Interviewer: What surface does this minibinder cover on octanoyltransferase LipM?

Designer: A patch of loops and a short strand, where several arginines sit alongside aromatic side chains. Every structure and binding effect here is inferred by computation, not observed.

Interviewer: The target sequence is: MSVRATQDLSTGIRKQDGCDERGEMSSKGRLLRMGAANGSTNMGIDEALATRRPEGAILRFYAWEAPTLSIGYAQRSRDINLAACRTSMVRVVRRPTGGRAVLHRQDLTYSLILPLRPPWTTISITESYRLINRCLRRGLEMLGLEVHLARRLRQAERPLSLFCFPAISAHDLLIGGKKVIGSAQRRFPASLLQQGSIVLEFDPTGILDLLCSGERAMAVDALKTVGSLRDALGRLPGRQDVETVIREGFAAEMGIEFIEDALKPEELALSMELAATRYSSEDWTFRR

The 87-residue starting binder is: MDFFEALKDPKKKKELLEEAKKAVEEAAKEEGLSTSEVLLLLKDAVNEAAKGLTPDQQRQLYDFMFDVVDGFDDDVYYYFAMTTRLF

Backbone model:
């Protein structure tokens, strides 16, 4: 907010990480606009950035070179129909974050790394998750969209039966009651990593066939609640336009100015190591 | 030895898992609840306990919780896996 709303900050105040002359926080982060890569590379980069003790916040946008089903940290392999994935030429990768399986075809994927120290964040995992999602909401609102964070069900509203699982989770980003961004967060020793999928357009065809058992059953209702920016806007938005408004949402809500940058050599080296030794391995992908 | 140190020893970890499973069964009997209902309460307790832990300890605690739940009900495991997005 302060940085965006305050073009008229007194002349002579240098923009830099940390406080300005008047004690207002204005932090610079790195924006990595990246293209398509395979799943092991995508996950390797995100973990490398989170574990290289980043000096500041990093916002990364990326895509997938082939249809890819990303599965959560704790999901069991038997909930995924691997034969159907092979037949449909859908690749599988396990994320460092939790949550549901997500099919990446026509989405914009983001990751956010925030150091767990001032000025970036020292707040709780739940509060940081909510704050980040408010930044995403603020960004999408700049496209003229009416966006809501899904509310947490109160105890009196929670189903009494274990078998009534909600399709929409607290703080999911909704437009017209349909989810357009779902995210998950994992804490590393020095930073948090939040990964999410921004649904540009959505085709549910064939997704249930990629899932087995209870995951498939729960996905039936979940797929009915998935929206897209295309449907909400009446047109398919440009990826760069979405990236730009999300960037501005962080400036507005957290005071973080993301400046275009590239992977550093040491980040690339670690990402390649993680891709080759962890994220491409069956030991990791099928660990549960 | 504290809980997190015990988790590094495979024998101690196995003992902790068996103790936790017994505690779930005992609590279910005492409260007149199903084991699934007790496990849902355990998830809430684990989420609260995680707030004071380092990220590595949080990961270890959640992994332990998943190991406990995996010994009971597949539907409860699916629920935990799908709803544990912050750890």
């Amino acid at each position: 907010m302060s940085v965006r709303a305050t073009q008229d900050l007194s002349t002579g105040i240098r923009k830099q990480d940390g406080c300005d002359e008047r004690g207002e926080m204005s932090s610079k982060g790195r924006l990595l606009r990246m293209g398509a890569a395979n799943g092991s590379t995508n996950m390797g980069i995100d973990e490398a950035l989170a574990t290289r003790r980043p000096e500041g916040a990093i916002l990364r946008f990326y895509a997938w070179e082939a249809p890819t089903l990303s599965i959560g940290y704790a999901q069991r392999s038997r909930d995924i129909n691997l034969a159907a994935c092979r037949t449909s030429m859908v690749r599988v990768v396990r994320r460092p974050t939790g949550g549901r399986a997500v099919l990446h075809r026509q989405d914009l994927t983001y990751s956010l790394i925030l150091p767990l120290r001032p000025p970036w964040t020292t707040i709780s995992i739940t509060e940081s998750y909510r704050l980040i999602n408010r930044c995403l909401r603020r960004g999408l609102e700049m496209l003229g969209l009416e966006v809501h964070l899904a509310r947490r069900l109160r105890q009196a509203e929670r189903p009494l039966s274990l078998f009534c699982f909600p399709a929409i989770s607290a703080h999911d980003l909704l437009i017209g009651g349909k989810k357009v961004i779902g995210s998950a967060q994992r804490r590393f020793p020095a930073s948090l990593l939040q990964q999410g999928s921004i649904v540009l357009e959505f085709d549910p065809t064939g997704i249930l066939d990629l899932l087995c058992s209870g995951e498939r059953a729960m996905a039936v209702d979940a797929l009915k609640t998935v929206g897209s920016l295309r449907d909400a806007l009446g047109r398919l938005p440009g990826r760069q336009d979405v990236e730009t408004v999300i960037r501005e949402g962080f400036a507005a809500e957290m005071g973080i100015e993301f400046i275009e940058d590239a992977l550093k050599p040491e980040e690339l080296a670690l990402s390649m190591e993680l891709a080759a030794t962890r994220y491409s391995s069956e030991d990791w992908t099928f660990r549960r | 030895m504290d809980f997190f140190e015990a988790l590094k020893d495979p024998k101690k970890k196995k003992e902790l898992l068996e103790e936790a499973k017994k505690a779930v069964e005992e609590a279910a009997k005492e409260e007149g609840l199903s084991t699934s209902e007790v496990l849902l309460l355990l998830k809430d307790a684990v989420n609260e306990a995680a707030k004071g832990l380092t990220p590595d300890q949080q990961r270890q605690l959640y992994d332990f919780m998943f190991d406990v739940v995996d010994g009971f009900d597949d539907d409860v495991y699916y629920y935990f896996a799908m709803t544990t997005r912050l750890f």

Each round is compared with the best design so far, the baseline. What does the binder mutation M82N do?

Designer: Predicted binding is reduced, so methionine stays. From helix 5 it rests against target Q75 and R100, while asparagine meets R100 and F165. Losing Q75 may be the cost in this background, despite new contacts elsewhere.

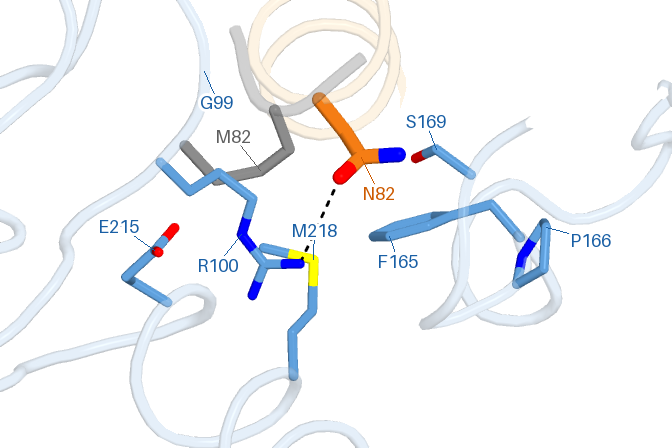
M82N near target R100 and F165, with the old side chain gray, the new one orange and target residues blue. Here and below, any dashes link polar atoms that lie close in one sampled model; the discussion ignores those that don't recur across predictions.

Interviewer: What about Y78G/L86F?

Designer: Predicted binding is sharply reduced, and both are dropped. Binder Y78 hydrogen-bonds to target D79, and L86, in the binder's tail, lies against target I125, Y129 and Q185. The variant cannot be placed reliably. Glycine may loosen helix 5, or phenylalanine may crowd the tail.

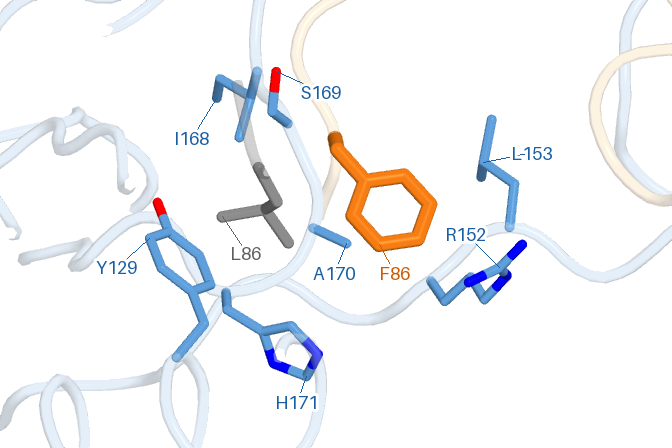
L86F laid onto the earlier pose, near target Y129, I168 and S169.

Interviewer: And D44E, in helix 3?

Designer: It improves predicted binding and enters the baseline. Glutamate carries the same charge farther out, which could suit target R158. Both side chains only graze that arginine, though, so the contacts don't explain the gain.

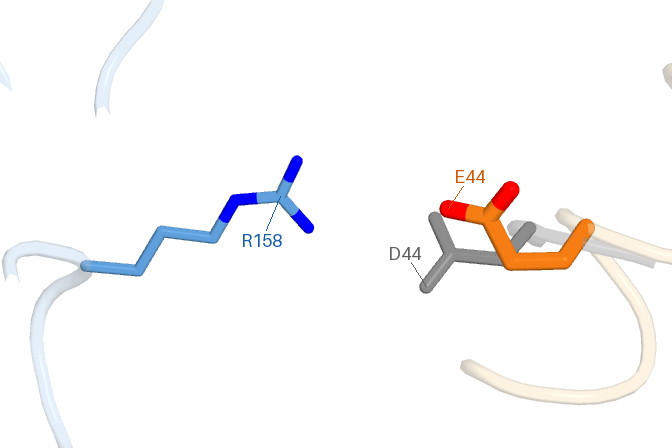
D44E beside target R158.

Interviewer: How does R59V fare?

Designer: Predicted binding is improved, and valine is kept. The old arginine, on helix 4, sits close to target R186, positive against positive. Valine just brushes target Y73 and R186, so the benefit probably comes from relieving repulsion.

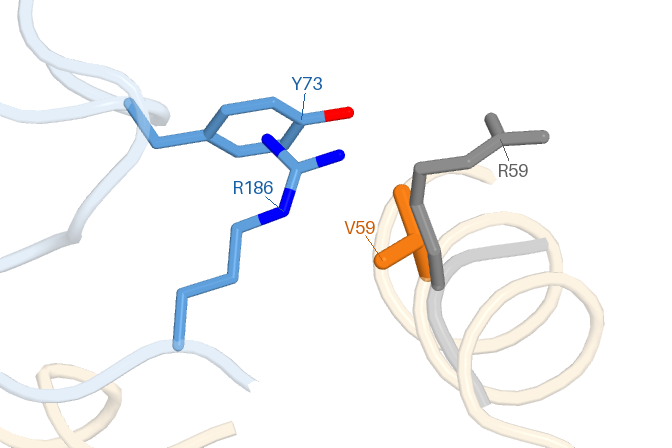
R59V with target Y73 and R186.

Interviewer: What happens with Y77Q/Y78T/F87W?

Designer: Predicted binding is greatly reduced, so none is retained. Binder Y77 hydrogen-bonds to the backbone of target A74, binder Y78 to target D79, and binder F87 leans on target Y73 and R186. Two rings vanish while another grows, and without a dependable pose the blame can't be divided.

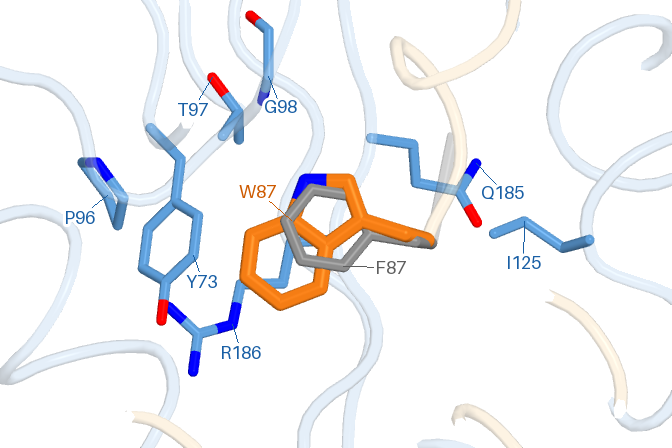
F87W among target Y73, G98 and R186.

Interviewer: What does M82N do on the present baseline?

Designer: This time predicted binding is essentially unchanged, and methionine remains. It now contacts only target R100, so there is no Q75 contact to lose. Asparagine keeps R100, adds target M218 and hydrogen-bonds to target E215. A mutation's cost evidently can depend on its background.

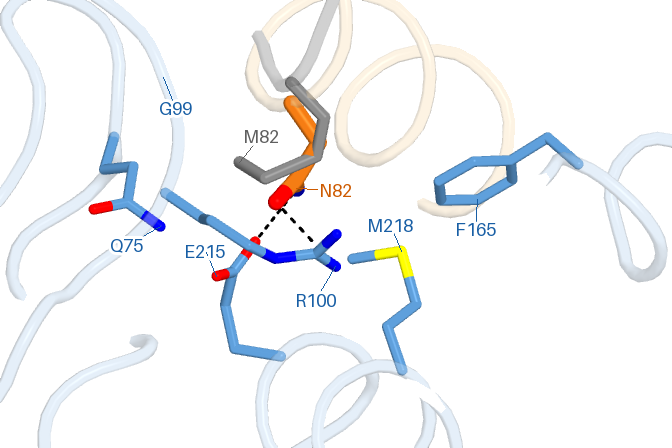
M82N with target R100, E215 and M218.

Interviewer: And N47A/A49E/R85F?

Designer: That set reduces predicted binding and is discarded. Binder positions 47 and 49 make no lasting target contact before or after. In the tail, R85 forms a salt bridge with target D172 and hydrogen bonds to target Y129, S169 and the backbone of A170 and S183. Phenylalanine preserves some packing but cannot make those polar links, which is the likeliest cause, though it isn't isolated.

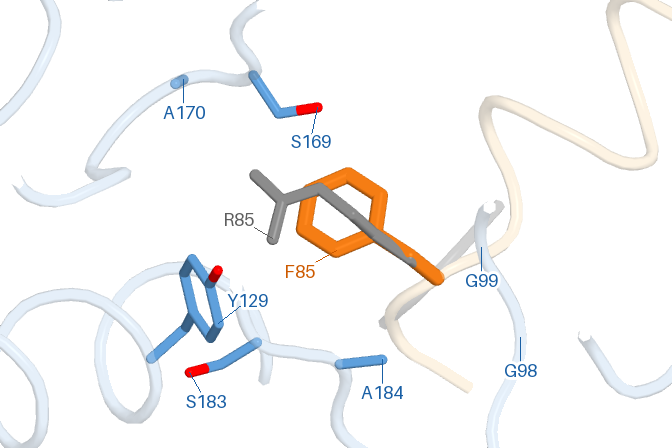
R85F near target Y129, S169, A170 and S183.

Interviewer: What comes of L40I/A81L?

Designer: Improved predicted binding, and both join the baseline. Isoleucine on helix 3 reaches target L162, where leucine had no stable contact. On helix 5, alanine hardly reaches target A74 and G99, whereas leucine settles against A74, Q75 and R100. Either or both may help by filling spare room.

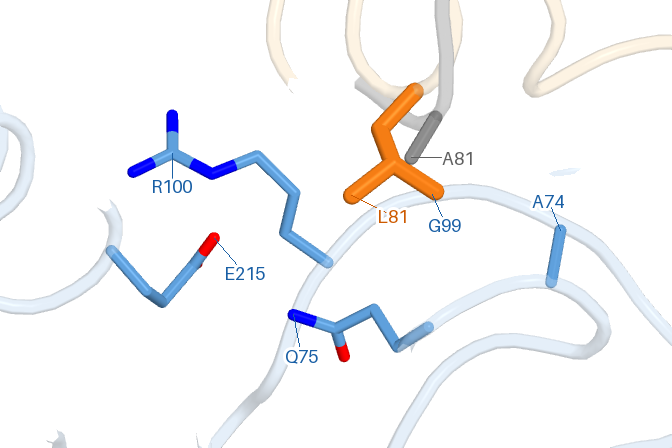
A81L beside target A74, Q75 and R100.

Interviewer: What about Y77T alone?

Designer: Predicted binding is strongly reduced, so tyrosine stays. It lies against target R76 and hydrogen-bonds to target R288 and the A74 backbone. Threonine holds none of these, the binder shifts, and helix 4 loses contacts too. That suggests the long, hydroxyl-tipped ring anchors the whole pose.

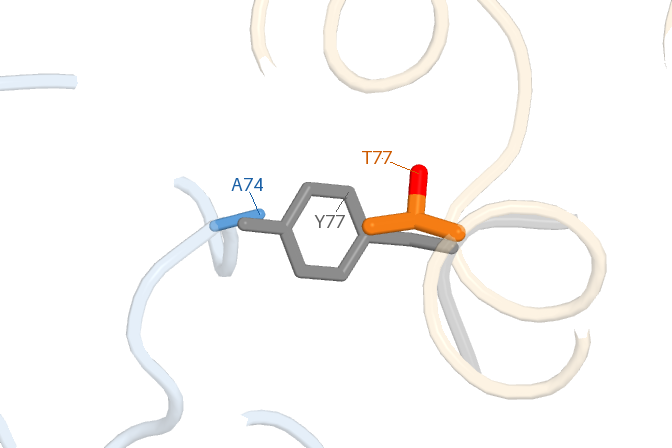
Y77T near target A74, with the old binder laid onto the new pose.

Interviewer: And E44P/D67E/Y77I?

Designer: Predicted binding is again greatly reduced, and the baseline stands. No trustworthy pose emerges. Isoleucine cannot supply the tyrosine's hydrogen bonds, proline may disrupt helix 3, and lengthening binder D67 may disturb its salt bridge with target R288.

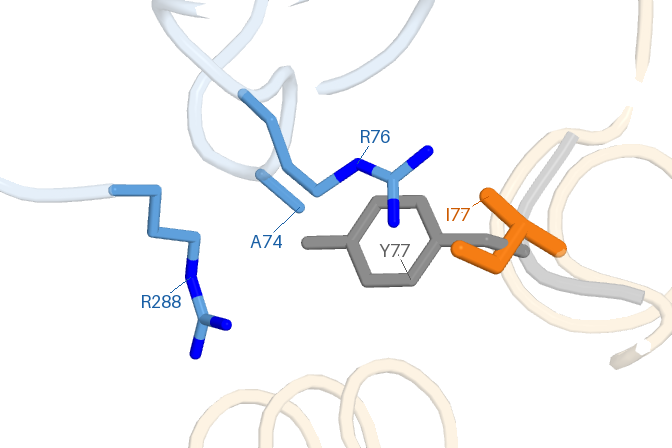
Y77I laid onto the earlier pose, with target A74, R76 and R288.

Interviewer: How does S36T/N47D/M82N compare?

Designer: It leaves predicted binding about the same and isn't adopted. Threonine firms up a glancing contact with target L162, binder position 47 still has no steady partner, and asparagine only skims target R100, where methionine packed. These effects may be small or may cancel.

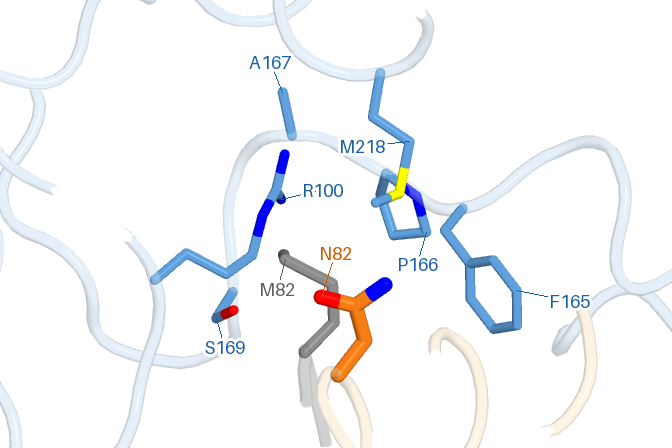
M82N near target R100, F165 and M218.

Interviewer: What about F66D/D75L/F87S?

Designer: Predicted binding is severely reduced, and all are rejected. In the baseline, binder F66 contacts target A74, binder D75 contacts target F163, and binder F87 nestles against target Y73, G98 and R186. The variant has no reliable placement. Trading two rings for small polar groups plausibly strips away important packing.

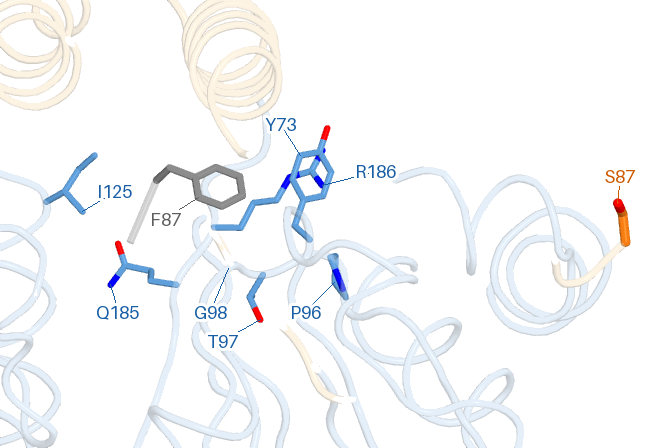
F87S laid onto the earlier pose, among target Y73, G98 and R186.

Interviewer: And M82L?

Designer: Predicted binding is effectively unchanged, so methionine carries on. Leucine, also hydrophobic, retains target R100 and adds target F165. An extra contact need not bring an advantage.

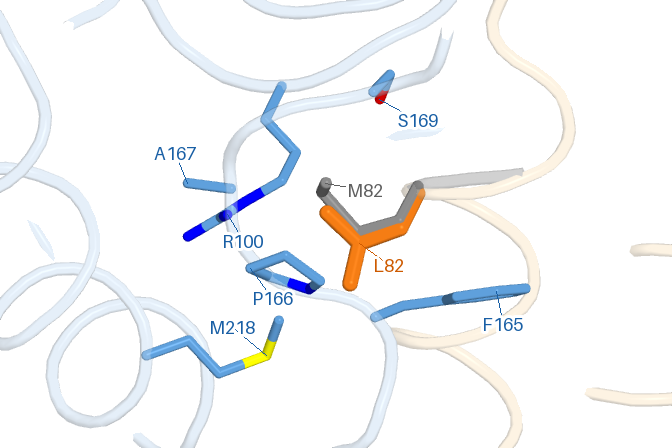
M82L beside target R100 and F165.

Interviewer: What does N47D/Y78N/L86I do?

Designer: Predicted binding is improved, making this the baseline. Binder Y78 hydrogen-bonded to target R76, D79 and the G214 backbone; asparagine bonds to target R100 instead and still touches M218. Isoleucine at binder 86 keeps target I125 and exchanges its other contacts for packing and a backbone hydrogen bond with target R187. Binder 47 remains without a steady contact. The new bonds may outweigh the losses, but no single mutation can take the credit.

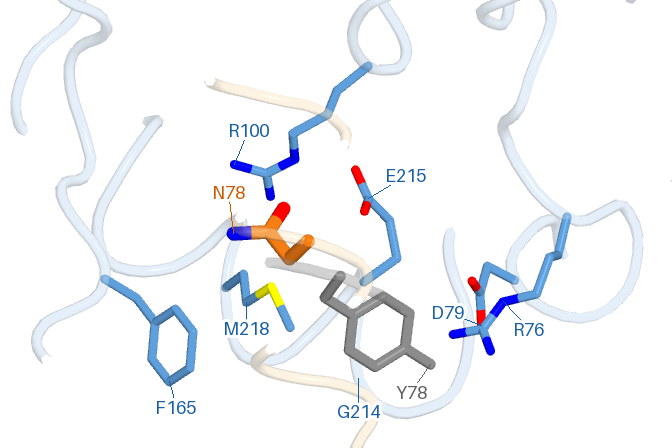
Y78N with target R76, D79, R100 and M218.

Interviewer: How about D63R, on helix 4?

Designer: It reduces predicted binding sharply, so aspartate stays. Binder D63 forms salt bridges with target R287 and R288. Arginine loses them and puts a positive charge beside R287, apparently turning attraction into repulsion.

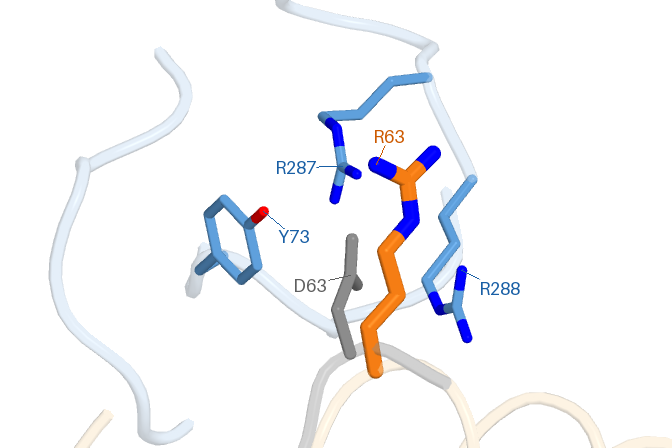
D63R with target Y73, R287 and R288.

Interviewer: And L81F?

Designer: Predicted binding is greatly reduced, and leucine is retained. Phenylalanine keeps target A74, Q75 and R100 and adds G99, so the local contacts don't explain the drop. Among other shifts, binder Y77 loses its hydrogen bond to target R288. Perhaps the rigid ring is too bulky and unsettles its neighbours.

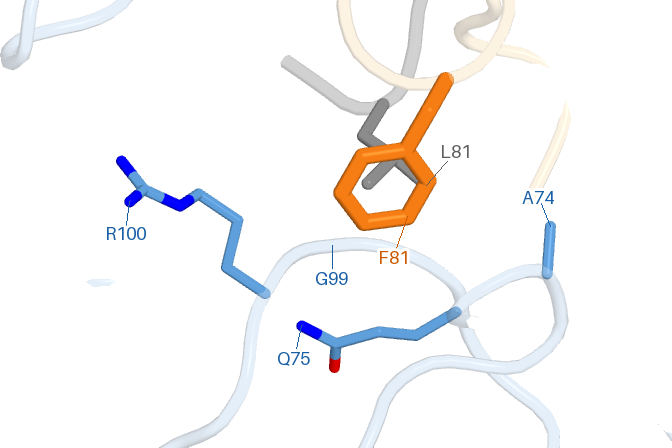
L81F among target A74, Q75, G99 and R100.

Interviewer: What happens with Y77K/R85L?

Designer: Predicted binding is heavily reduced, and neither is kept. There is no convincing pose. Lysine removes the ring lying on target R76, while leucine replaces an arginine that contacts target I125 and Y129 and bonds to the A170 backbone. Judging from Y77T, losing the tyrosine could be enough.

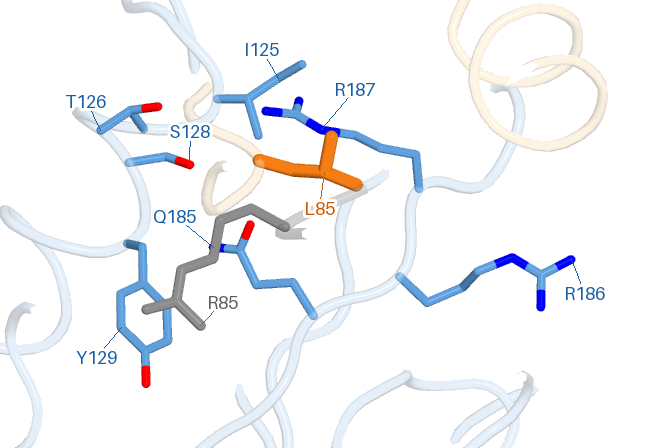
R85L laid onto the earlier pose, near target I125, Y129 and Q185.

Interviewer: Which design comes out best overall?

Designer: The one carrying L40I/D44E/N47D/R59V/Y78N/A81L/L86I. Its predicted binding is greatly improved over the start, and its interface is modelled with confidence. Its sequence is: MDFFEALKDPKKKKELLEEAKKAVEEAAKEEGLSTSEVLILLKEAVDEAAKGLTPDQQVQLYDFMFDVVDGFDDDVYNYFLMTTRIF

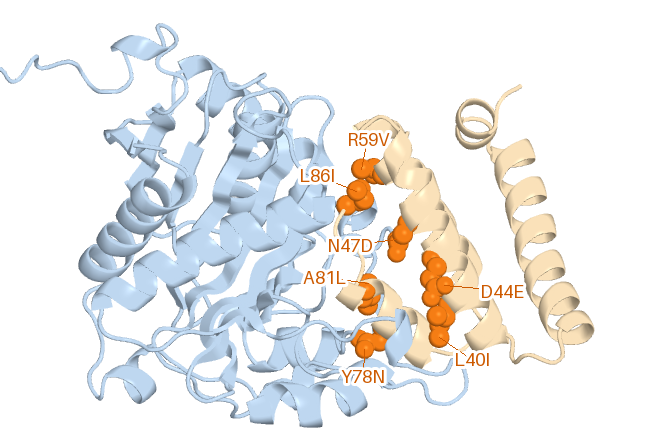
The final complex, with the target pale blue, the binder pale orange and side chains that differ from the start as orange spheres.

Interviewer: So what does this target want from a binder?

Designer: The predictions favor acids facing its arginines. The clearest case is binder D63 against target R287 and R288, with binder D67, D70 and D74 also forming salt bridges. They favor tyrosine at binder 77, neutral valine over arginine at 59, and a medium-sized aliphatic side chain, leucine, at 81.

Combined mutations give less certain support for keeping binder F66, R85 and F87, and for choosing I40, N78 and I86. Glutamate is preferred to aspartate at 44 for unclear reasons, and 82 is fairly tolerant in later backgrounds. The predictions argue against positive charge at 59 or 63, phenylalanine at 81, and giving up Y77.